# Fitting a minibinder to a DUF2786 domain-containing protein

How does a small protein cover an oily, uneven surface that also carries charged groups? This site on a DUF2786 domain-containing protein from Thermoproteota poses that problem to a 68-residue minibinder with two helices. All structures and outcomes here are computational predictions, not experimental measurements.

Target sequence: MQLIDAIRTSLKAAKVPGQVSAKAIALVEEVLETYNIRSTRELYELPDWNLWLVIIKSLLSPLSRLLRREGYCHANSFVVGALMTLDERIAALIREWVRTRCSAGNDPCCKNPPCCNLA

Starting binder: SEFLKEAKKFLQTIINLVKFLKEYLQKHHPGGSQEIIDMLKAIITILEVMKKFEAERIKEIEEEEANN

Predicted complex (target, then binder):
Amino acid sequence: MQLIDAIRTSLKAAKVPGQVSAKAIALVEEVLETYNIRSTRELYELPDWNLWLVIIKSLLSPLSRLLRREGYCHANSFVVGALMTLDERIAALIREWVRTRCSAGNDPCCKNPPCCNLA
Amino acid sequence: SEFLKEAKKFLQTIINLVKFLKEYLQKHHPGGSQEIIDMLKAIITILEVMKKFEAERIKEIEEEEANN
Repeated sequence: MQLIDAIRTSLKAAKVPGQVSAKAIALVEEVLETYNIRSTRELYELPDWNLWLVIIKSLLSPLSRLLRREGYCHANSFVVGALMTLDERIAALIREWVRTRCSAGNDPCCKNPPCCNLA
Repeated sequence: SEFLKEAKKFLQTIINLVKFLKEYLQKHHPGGSQEIIDMLKAIITILEVMKKFEAERIKEIEEEEANN
């Protein structure tokens, strides 16, 4: 499938390690196989917009698990929150929310200096 | 085609978020998990490919509409 071939080529060009690349490709392939998508055009046609969201969510779910495992609770909450909405305004609000909460000093993430130095 | 343009805008929003998280973690957690950084790189790369395919499809539709 053209999409998968292009993804594989671009991951090599970006020098993403083979183990991580294989996992990421498998997530995309699983969605395409589950919904019987055989061409890139089928993915972007209007009745298939929800499949696009499913692919995005399938990529971000393992990221969320890794962030949780490593204790990056606020970064994880942003990934989960972003998955629920469609807008660049959400990314800007998340940055402002982190800055505001870290300034207040009561959030557990704010007691971990790397999270609190986002701004 | 308006739906696809909104889809492209949403895709760019997600790309910007993941790039922001990658930059944040690299700057503030330099000794943190390389697996997370590599996964962020992979996600950005895949989303950029999807955006390119979407942009090509939008161009095709606009050309078809101009001919009709």

Every substitution is in the binder, and each mutant is made from, and compared with, the best design so far.

## 1. A42D

A42, in the binder's second helix, lightly brushes target L11, V16, V20 and A24. What does aspartate do here?

It causes a large predicted loss, and the mutant cannot be placed reliably on the target. Burying a charge among nonpolar side chains probably costs too much.

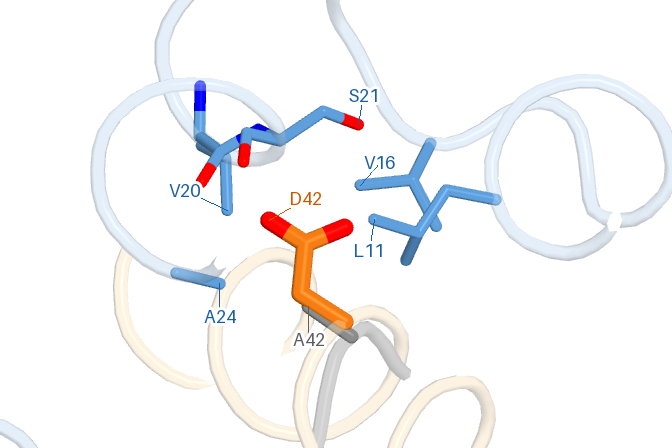
A42D laid onto the earlier pose, with the old side chain gray, the new one orange and target L11, V16, V20 and A24 blue. Throughout, dashed lines are the polar contacts of just the one model drawn; the text counts only contacts that most of the models share.

## 2. G32V

G32, in the loop between the binder's helices, only grazes target Y72. How does valine compare?

The result is a predicted gain, and G32V is carried forward. V32 rests against Y72 and hydrogen-bonds to it through the backbone, while binder S33 gains a hydrogen bond to target E70. Together these may anchor the loop.

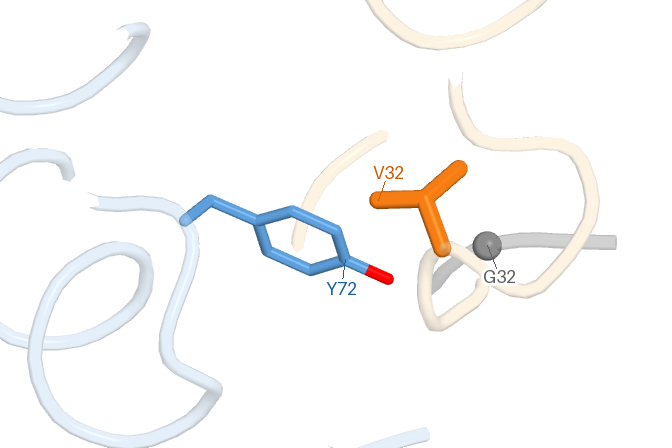
G32V beside target Y72.

## 3. L25V

L25, in the first helix, lies against target Y72 and A75. What if it is shortened to valine?

The prediction hardly moves, and leucine stays. V25 barely reaches A75, but binder Y24 now contacts that residue, perhaps compensating.

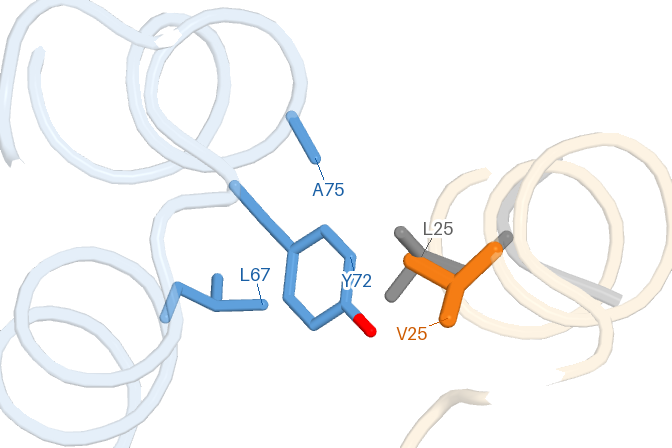
L25V with target L67, Y72 and A75.

## 4. D38K

D38, in the second helix, touches target P17 and V20. What follows when lysine reverses its charge?

A large loss is predicted. K38 touches the same residues, so its packing offers no explanation. The binder loop loses its hydrogen bonds to target E70 and Y72, suggesting that the reversal disturbs the fit farther away.

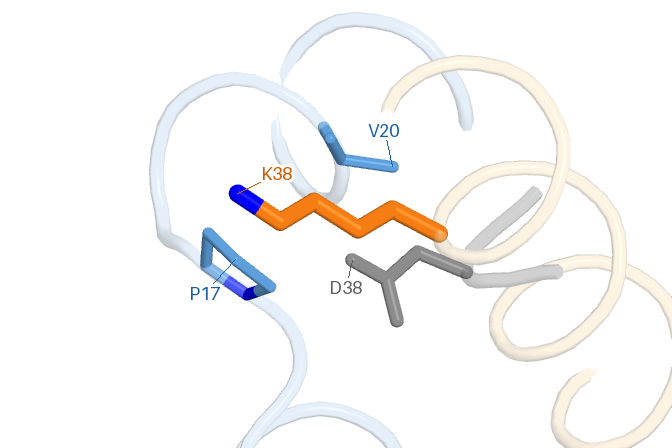
D38K beside target P17 and V20.

## 5. M39W

M39, in the second helix, meets target P62 and L66. How does a bulky tryptophan fare?

It is a predicted tie, so methionine remains. W39 reaches target V20, K23, A24 and L27 and keeps P62, but gives up L66. Broader contact apparently need not mean a better fit.

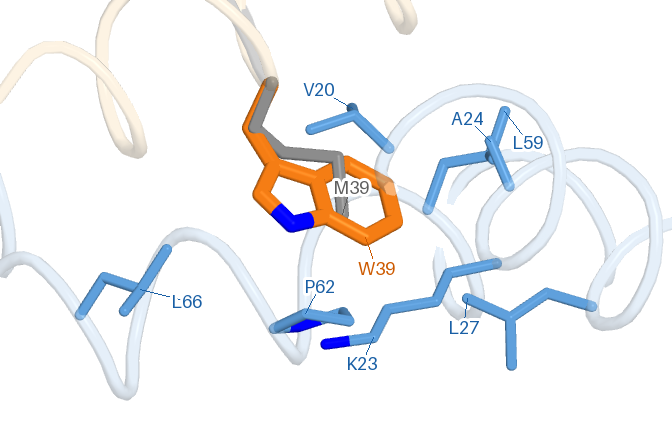
M39W among target V20, K23, A24, L27, P62 and L66.

## 6. L11P, Y24W and I46Y

In the first helix, binder L11 contacts target I56, and Y24 grazes target H74. In the second, I46 sits among target I7, A24, V28 and L59. What happens with proline, tryptophan and tyrosine, respectively?

The predicted loss is large, with no dependable bound arrangement. Proline may break the helix and tyrosine may crowd its pocket, but no substitution can be singled out.

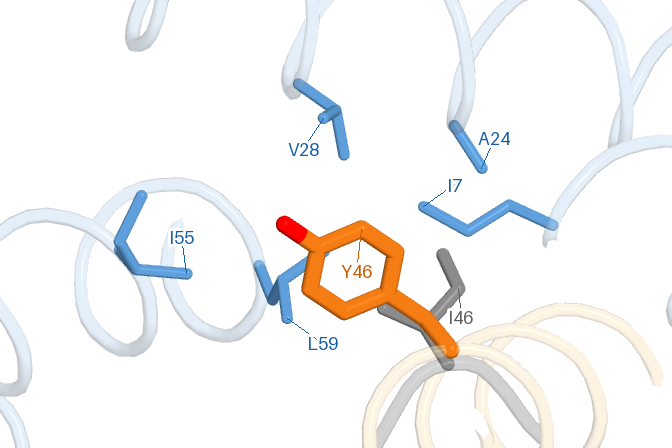
I46Y with target I7, A24, V28 and L59.

## 7. F20Y

F20, in the first helix, has no consistent target contact. Does adding tyrosine's hydroxyl matter?

Essentially no change is predicted, and phenylalanine stays. Y20 also lacks a stable partner, which probably explains the indifference.

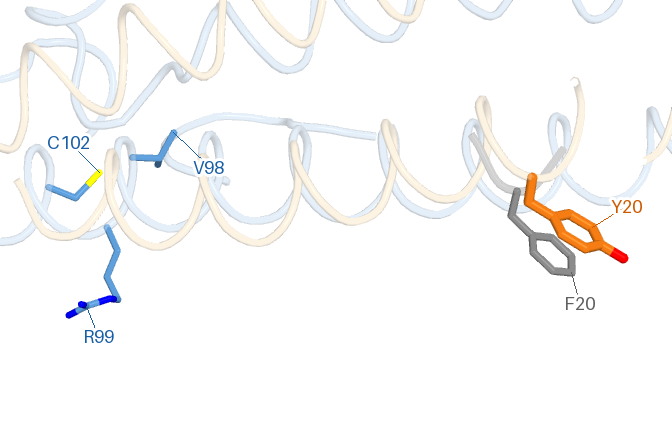
F20Y with target V98, R99 and C102.

## 8. F3K, V18L and E54T

In the first helix, F3 skims target P47 and W49, and V18 skims target L60. In the second, E54 touches and hydrogen-bonds to target W52. What do lysine, leucine and threonine do together?

They bring a predicted gain, and all three are kept. K3 settles against P47 and L18 against L60, while T54 touches W52 without the hydrogen bond. Leucine's longer reach may help, though the credit belongs to the set.

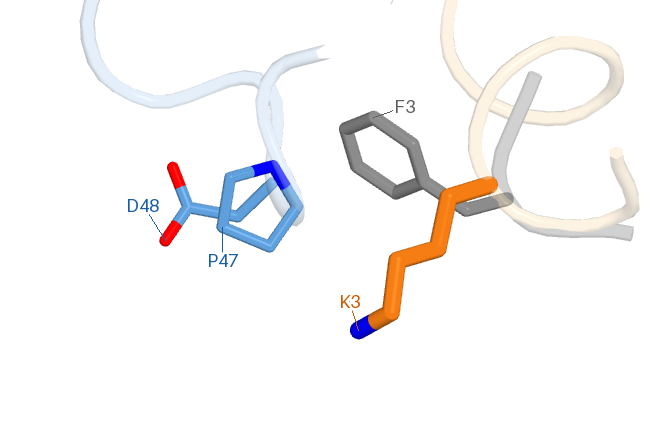
F3K near target P47 and D48, with the old binder laid onto the new pose.

## 9. L11G, S33R and I36F

Binder L11 contacts target W52 and I56, loop residue S33 hydrogen-bonds to target E70, and I36, in the second helix, meets target L66, L67, E70 and Y72. How do glycine, arginine and phenylalanine fare?

This mutant shows a predicted loss. G11 scarcely reaches W52, R33 forms a salt bridge with E70 but approaches the target's positive R69, and F36 trades E70 and Y72 for target L63. Lost packing and charge repulsion could both contribute.

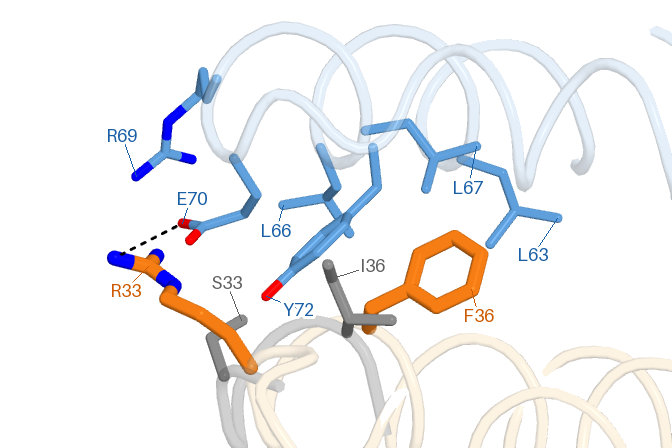
I36F and S33R with target L63, L66, L67, R69, E70 and Y72.

## 10. A7L

A7, in the first helix, lies against target W49 and W52. What does the larger leucine do?

A gain is predicted, and A7L joins the best design so far. L7 itself contacts only W52, but binder L4, M39 and M50 pick up target P47, P62 and L3, respectively. Other contacts disappear, so the benefit may come from a resettling of the interface.

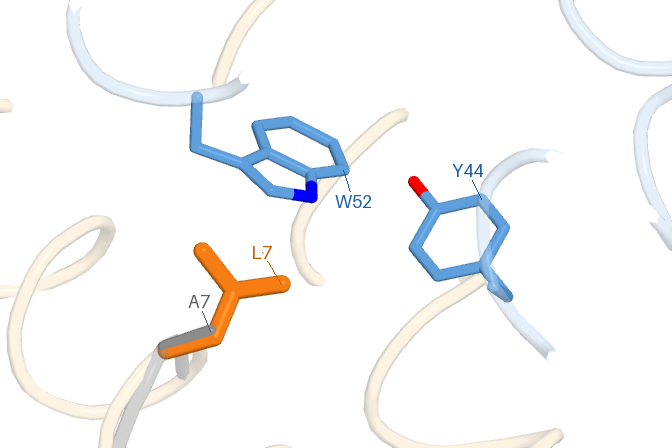
A7L near target Y44 and W52, with the old binder laid onto the new pose.

## 11. I36M

Binder I36 touches target L66, L67, E70 and Y72. How does flexible methionine compare?

The two are about level in the prediction, and isoleucine stays. M36 keeps the same partners, suggesting that it does the same nonpolar job.

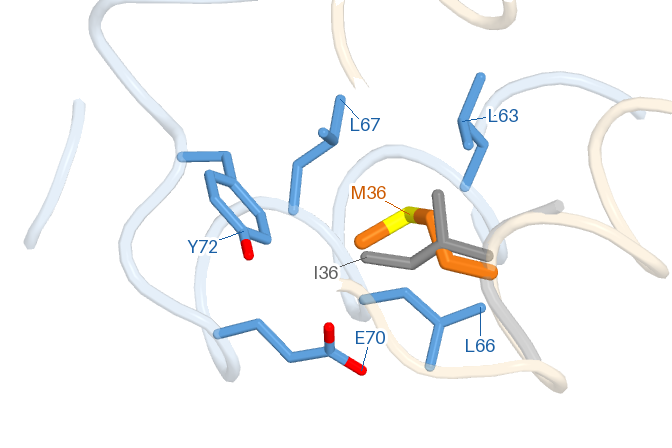
I36M among target L66, L67, E70 and Y72.

## 12. I43W

I43, midway along the second helix, nestles against target L59, L60 and L63. What happens with tryptophan?

The substitution produces a predicted loss. W43 keeps those partners, adds target A24 and L27, and hydrogen-bonds to the L59 backbone. However, binder M39 loses target V20, hinting that the ring disturbs neighboring packing.

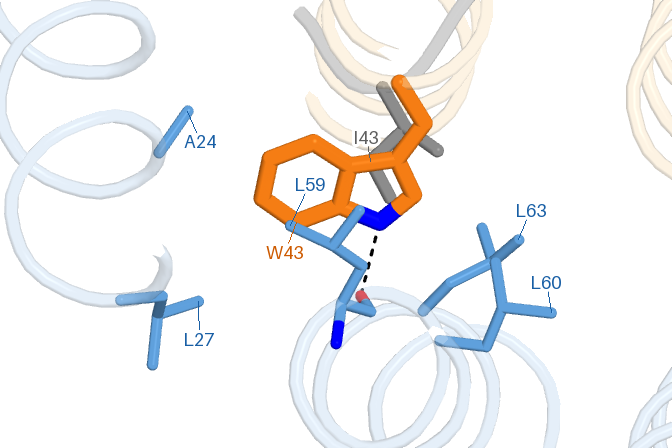
I43W among target A24, L27, L59, L60 and L63.

## 13. Y24R

Binder Y24 now hydrogen-bonds to the backbone of target C109. What if arginine takes its place?

Neither gain nor loss is predicted, and tyrosine remains. R24 finds no lasting contact, so the hydrogen bond probably contributes little.

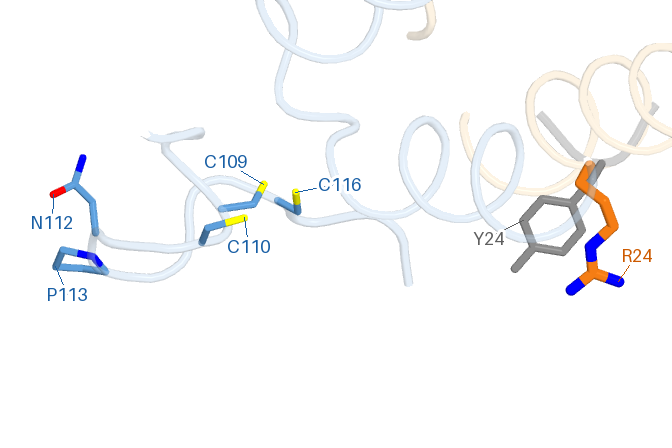
Y24R with target C109, C110, N112 and P113.

## 14. I43L

Binder I43 rests on target L59, L60 and L63. Does its isomer leucine behave differently?

Yes, it gives a predicted loss. L43 no longer reaches L60, and binder M39 loses target V20, P62 and L63. Taken with the tryptophan result, this suggests that shape matters here as well as hydrophobicity.

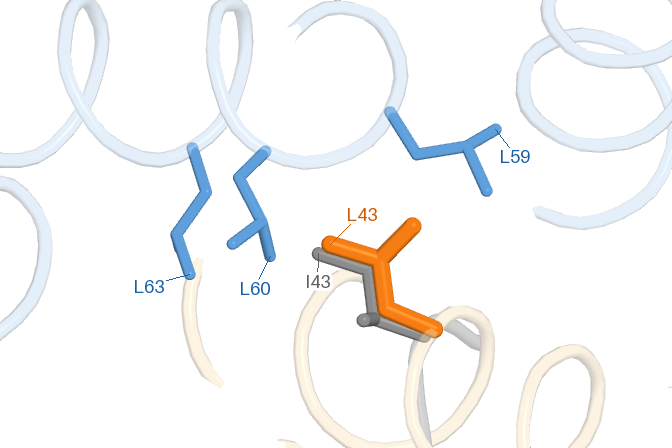
I43L beside target L59, L60 and L63.

## 15. Y24E

What does glutamate do in place of binder Y24, which hydrogen-bonds to the target's C109 backbone?

The predicted outcome is much the same, so tyrosine is retained. E24 touches target C102 instead. Tolerance of either charge suggests a peripheral position.

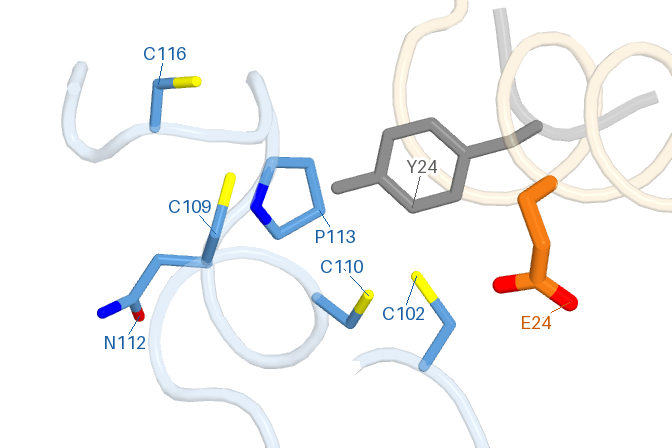
Y24E with target C102, C109 and P113.

## 16. I36V

Binder I36 spans target L66, L67, E70 and Y72. What comes of trimming it to valine?

Predicted binding holds steady, and the substitution is not adopted. V36 only brushes target L63, L66, L67 and E70, so tight packing here seems dispensable.

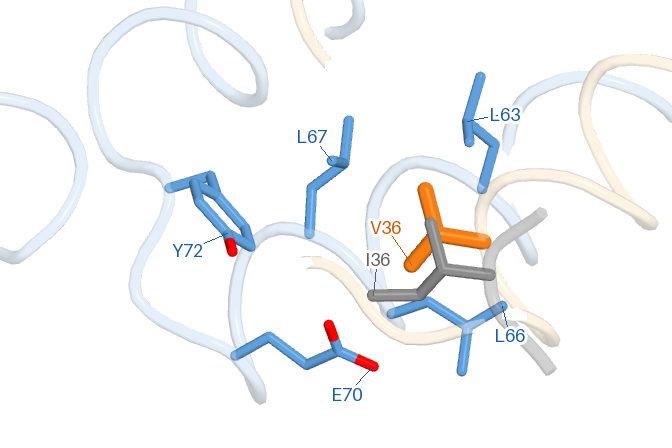
I36V with target L63, L66, L67, E70 and Y72.

## 17. F20I

Binder F20 still has no regular partner on the target. Does exchanging its ring for isoleucine matter?

It makes no appreciable predicted difference, and F20 remains. Like tyrosine, isoleucine makes no persistent contact, consistent with a position outside the main interface.

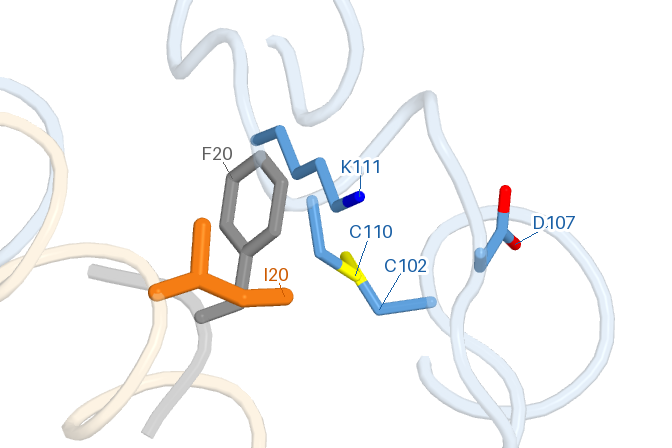
F20I with target C102, D107, C110 and K111.

## 18. L7M, L21K and F53N

In the first helix, L7 touches target W52 and L21 touches target A75. In the second, F53 covers target Q2, L3, A6, T40 and Y44. What do methionine, lysine and asparagine bring?

Together they incur a large predicted loss. M7 contacts target W49 and W52, K21 hydrogen-bonds to target N76, and N53 retains only Y44. Losing the aromatic ring and introducing a charge are both plausible causes, but neither is tested alone.

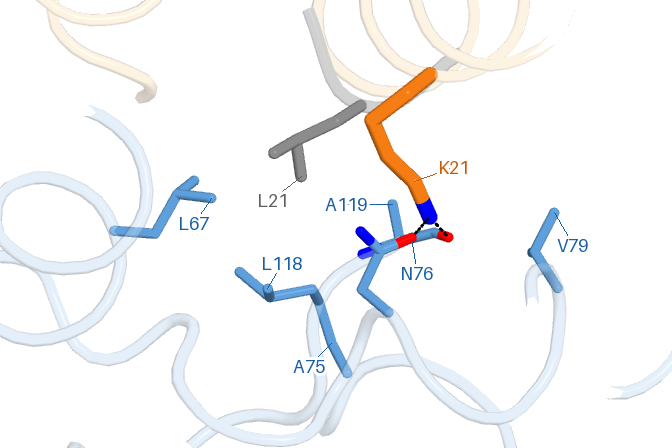
L21K with target A75, N76 and V79.

## 19. A42W

Binder A42 makes only glancing contact with target L11, V16, V20 and A24. How does tryptophan fare in that space?

A loss is predicted. W42 presses against target V16, V20, A24 and L27, but binder D38 loses target P17 and binder M39 loses V20. Since aspartate also fares poorly, the position probably suits a small, uncharged side chain.

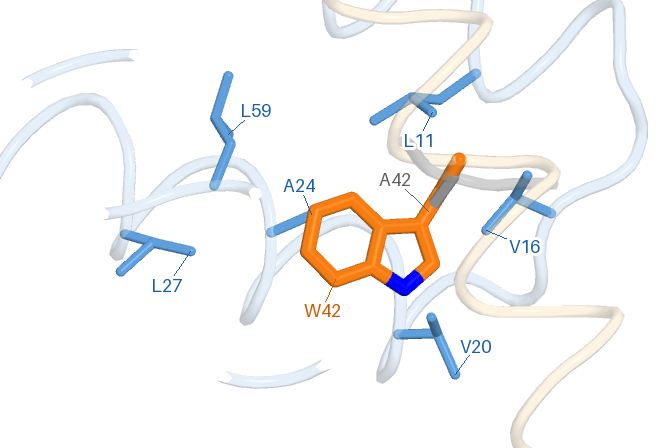
A42W among target V16, V20, A24 and L27.

## What this target wants from a binder

The best design overall carries F3K, A7L, V18L, G32V and E54T, a large predicted gain over the start, with a confidently modelled interface.

Final binder: SEKLKELKKFLQTIINLLKFLKEYLQKHHPGVSQEIIDMLKAIITILEVMKKFTAERIKEIEEEEANN

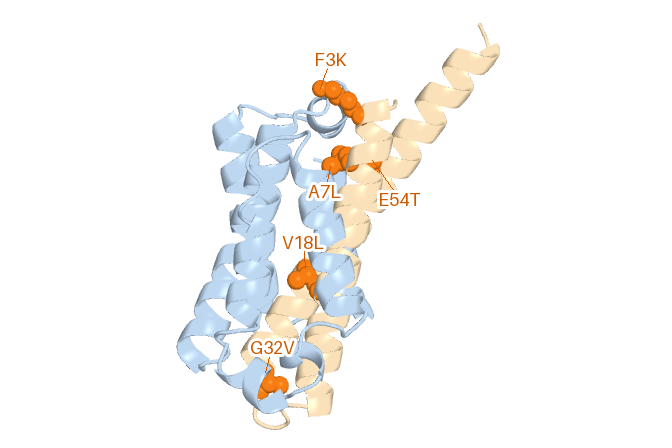
The final complex, with the target pale blue, the binder pale orange and side chains that differ from the start as orange spheres.

The predictions favor a nonpolar face spread across both binder helices. In the second helix, M39, I43, I46, M50 and F53 carry much of the modelled contact. In the first, L7, F10 and L11 cover the patch around target W49, W52 and I56, while L18 reaches target L60.

Single substitutions give the firmest guidance. They favor leucine at binder position 7, valine at 32 against target Y72, aspartate over lysine at 38, small alanine at 42, and isoleucine at 43 against the target's leucines. Support for nonpolar side chains at 11, 18, 21 and 46, and an aromatic ring at 53, is less direct, resting on contacts and combined substitutions. Positions 20, 24, 25, 36 and 39 tolerate the single replacements tried.

The predictions argue against a charge or bulk at 42, a positive charge at 38, reshaping 43 and, more tentatively, proline or glycine within the first helix. They favor side chains that fit alongside their neighbors over those that merely touch more of the target.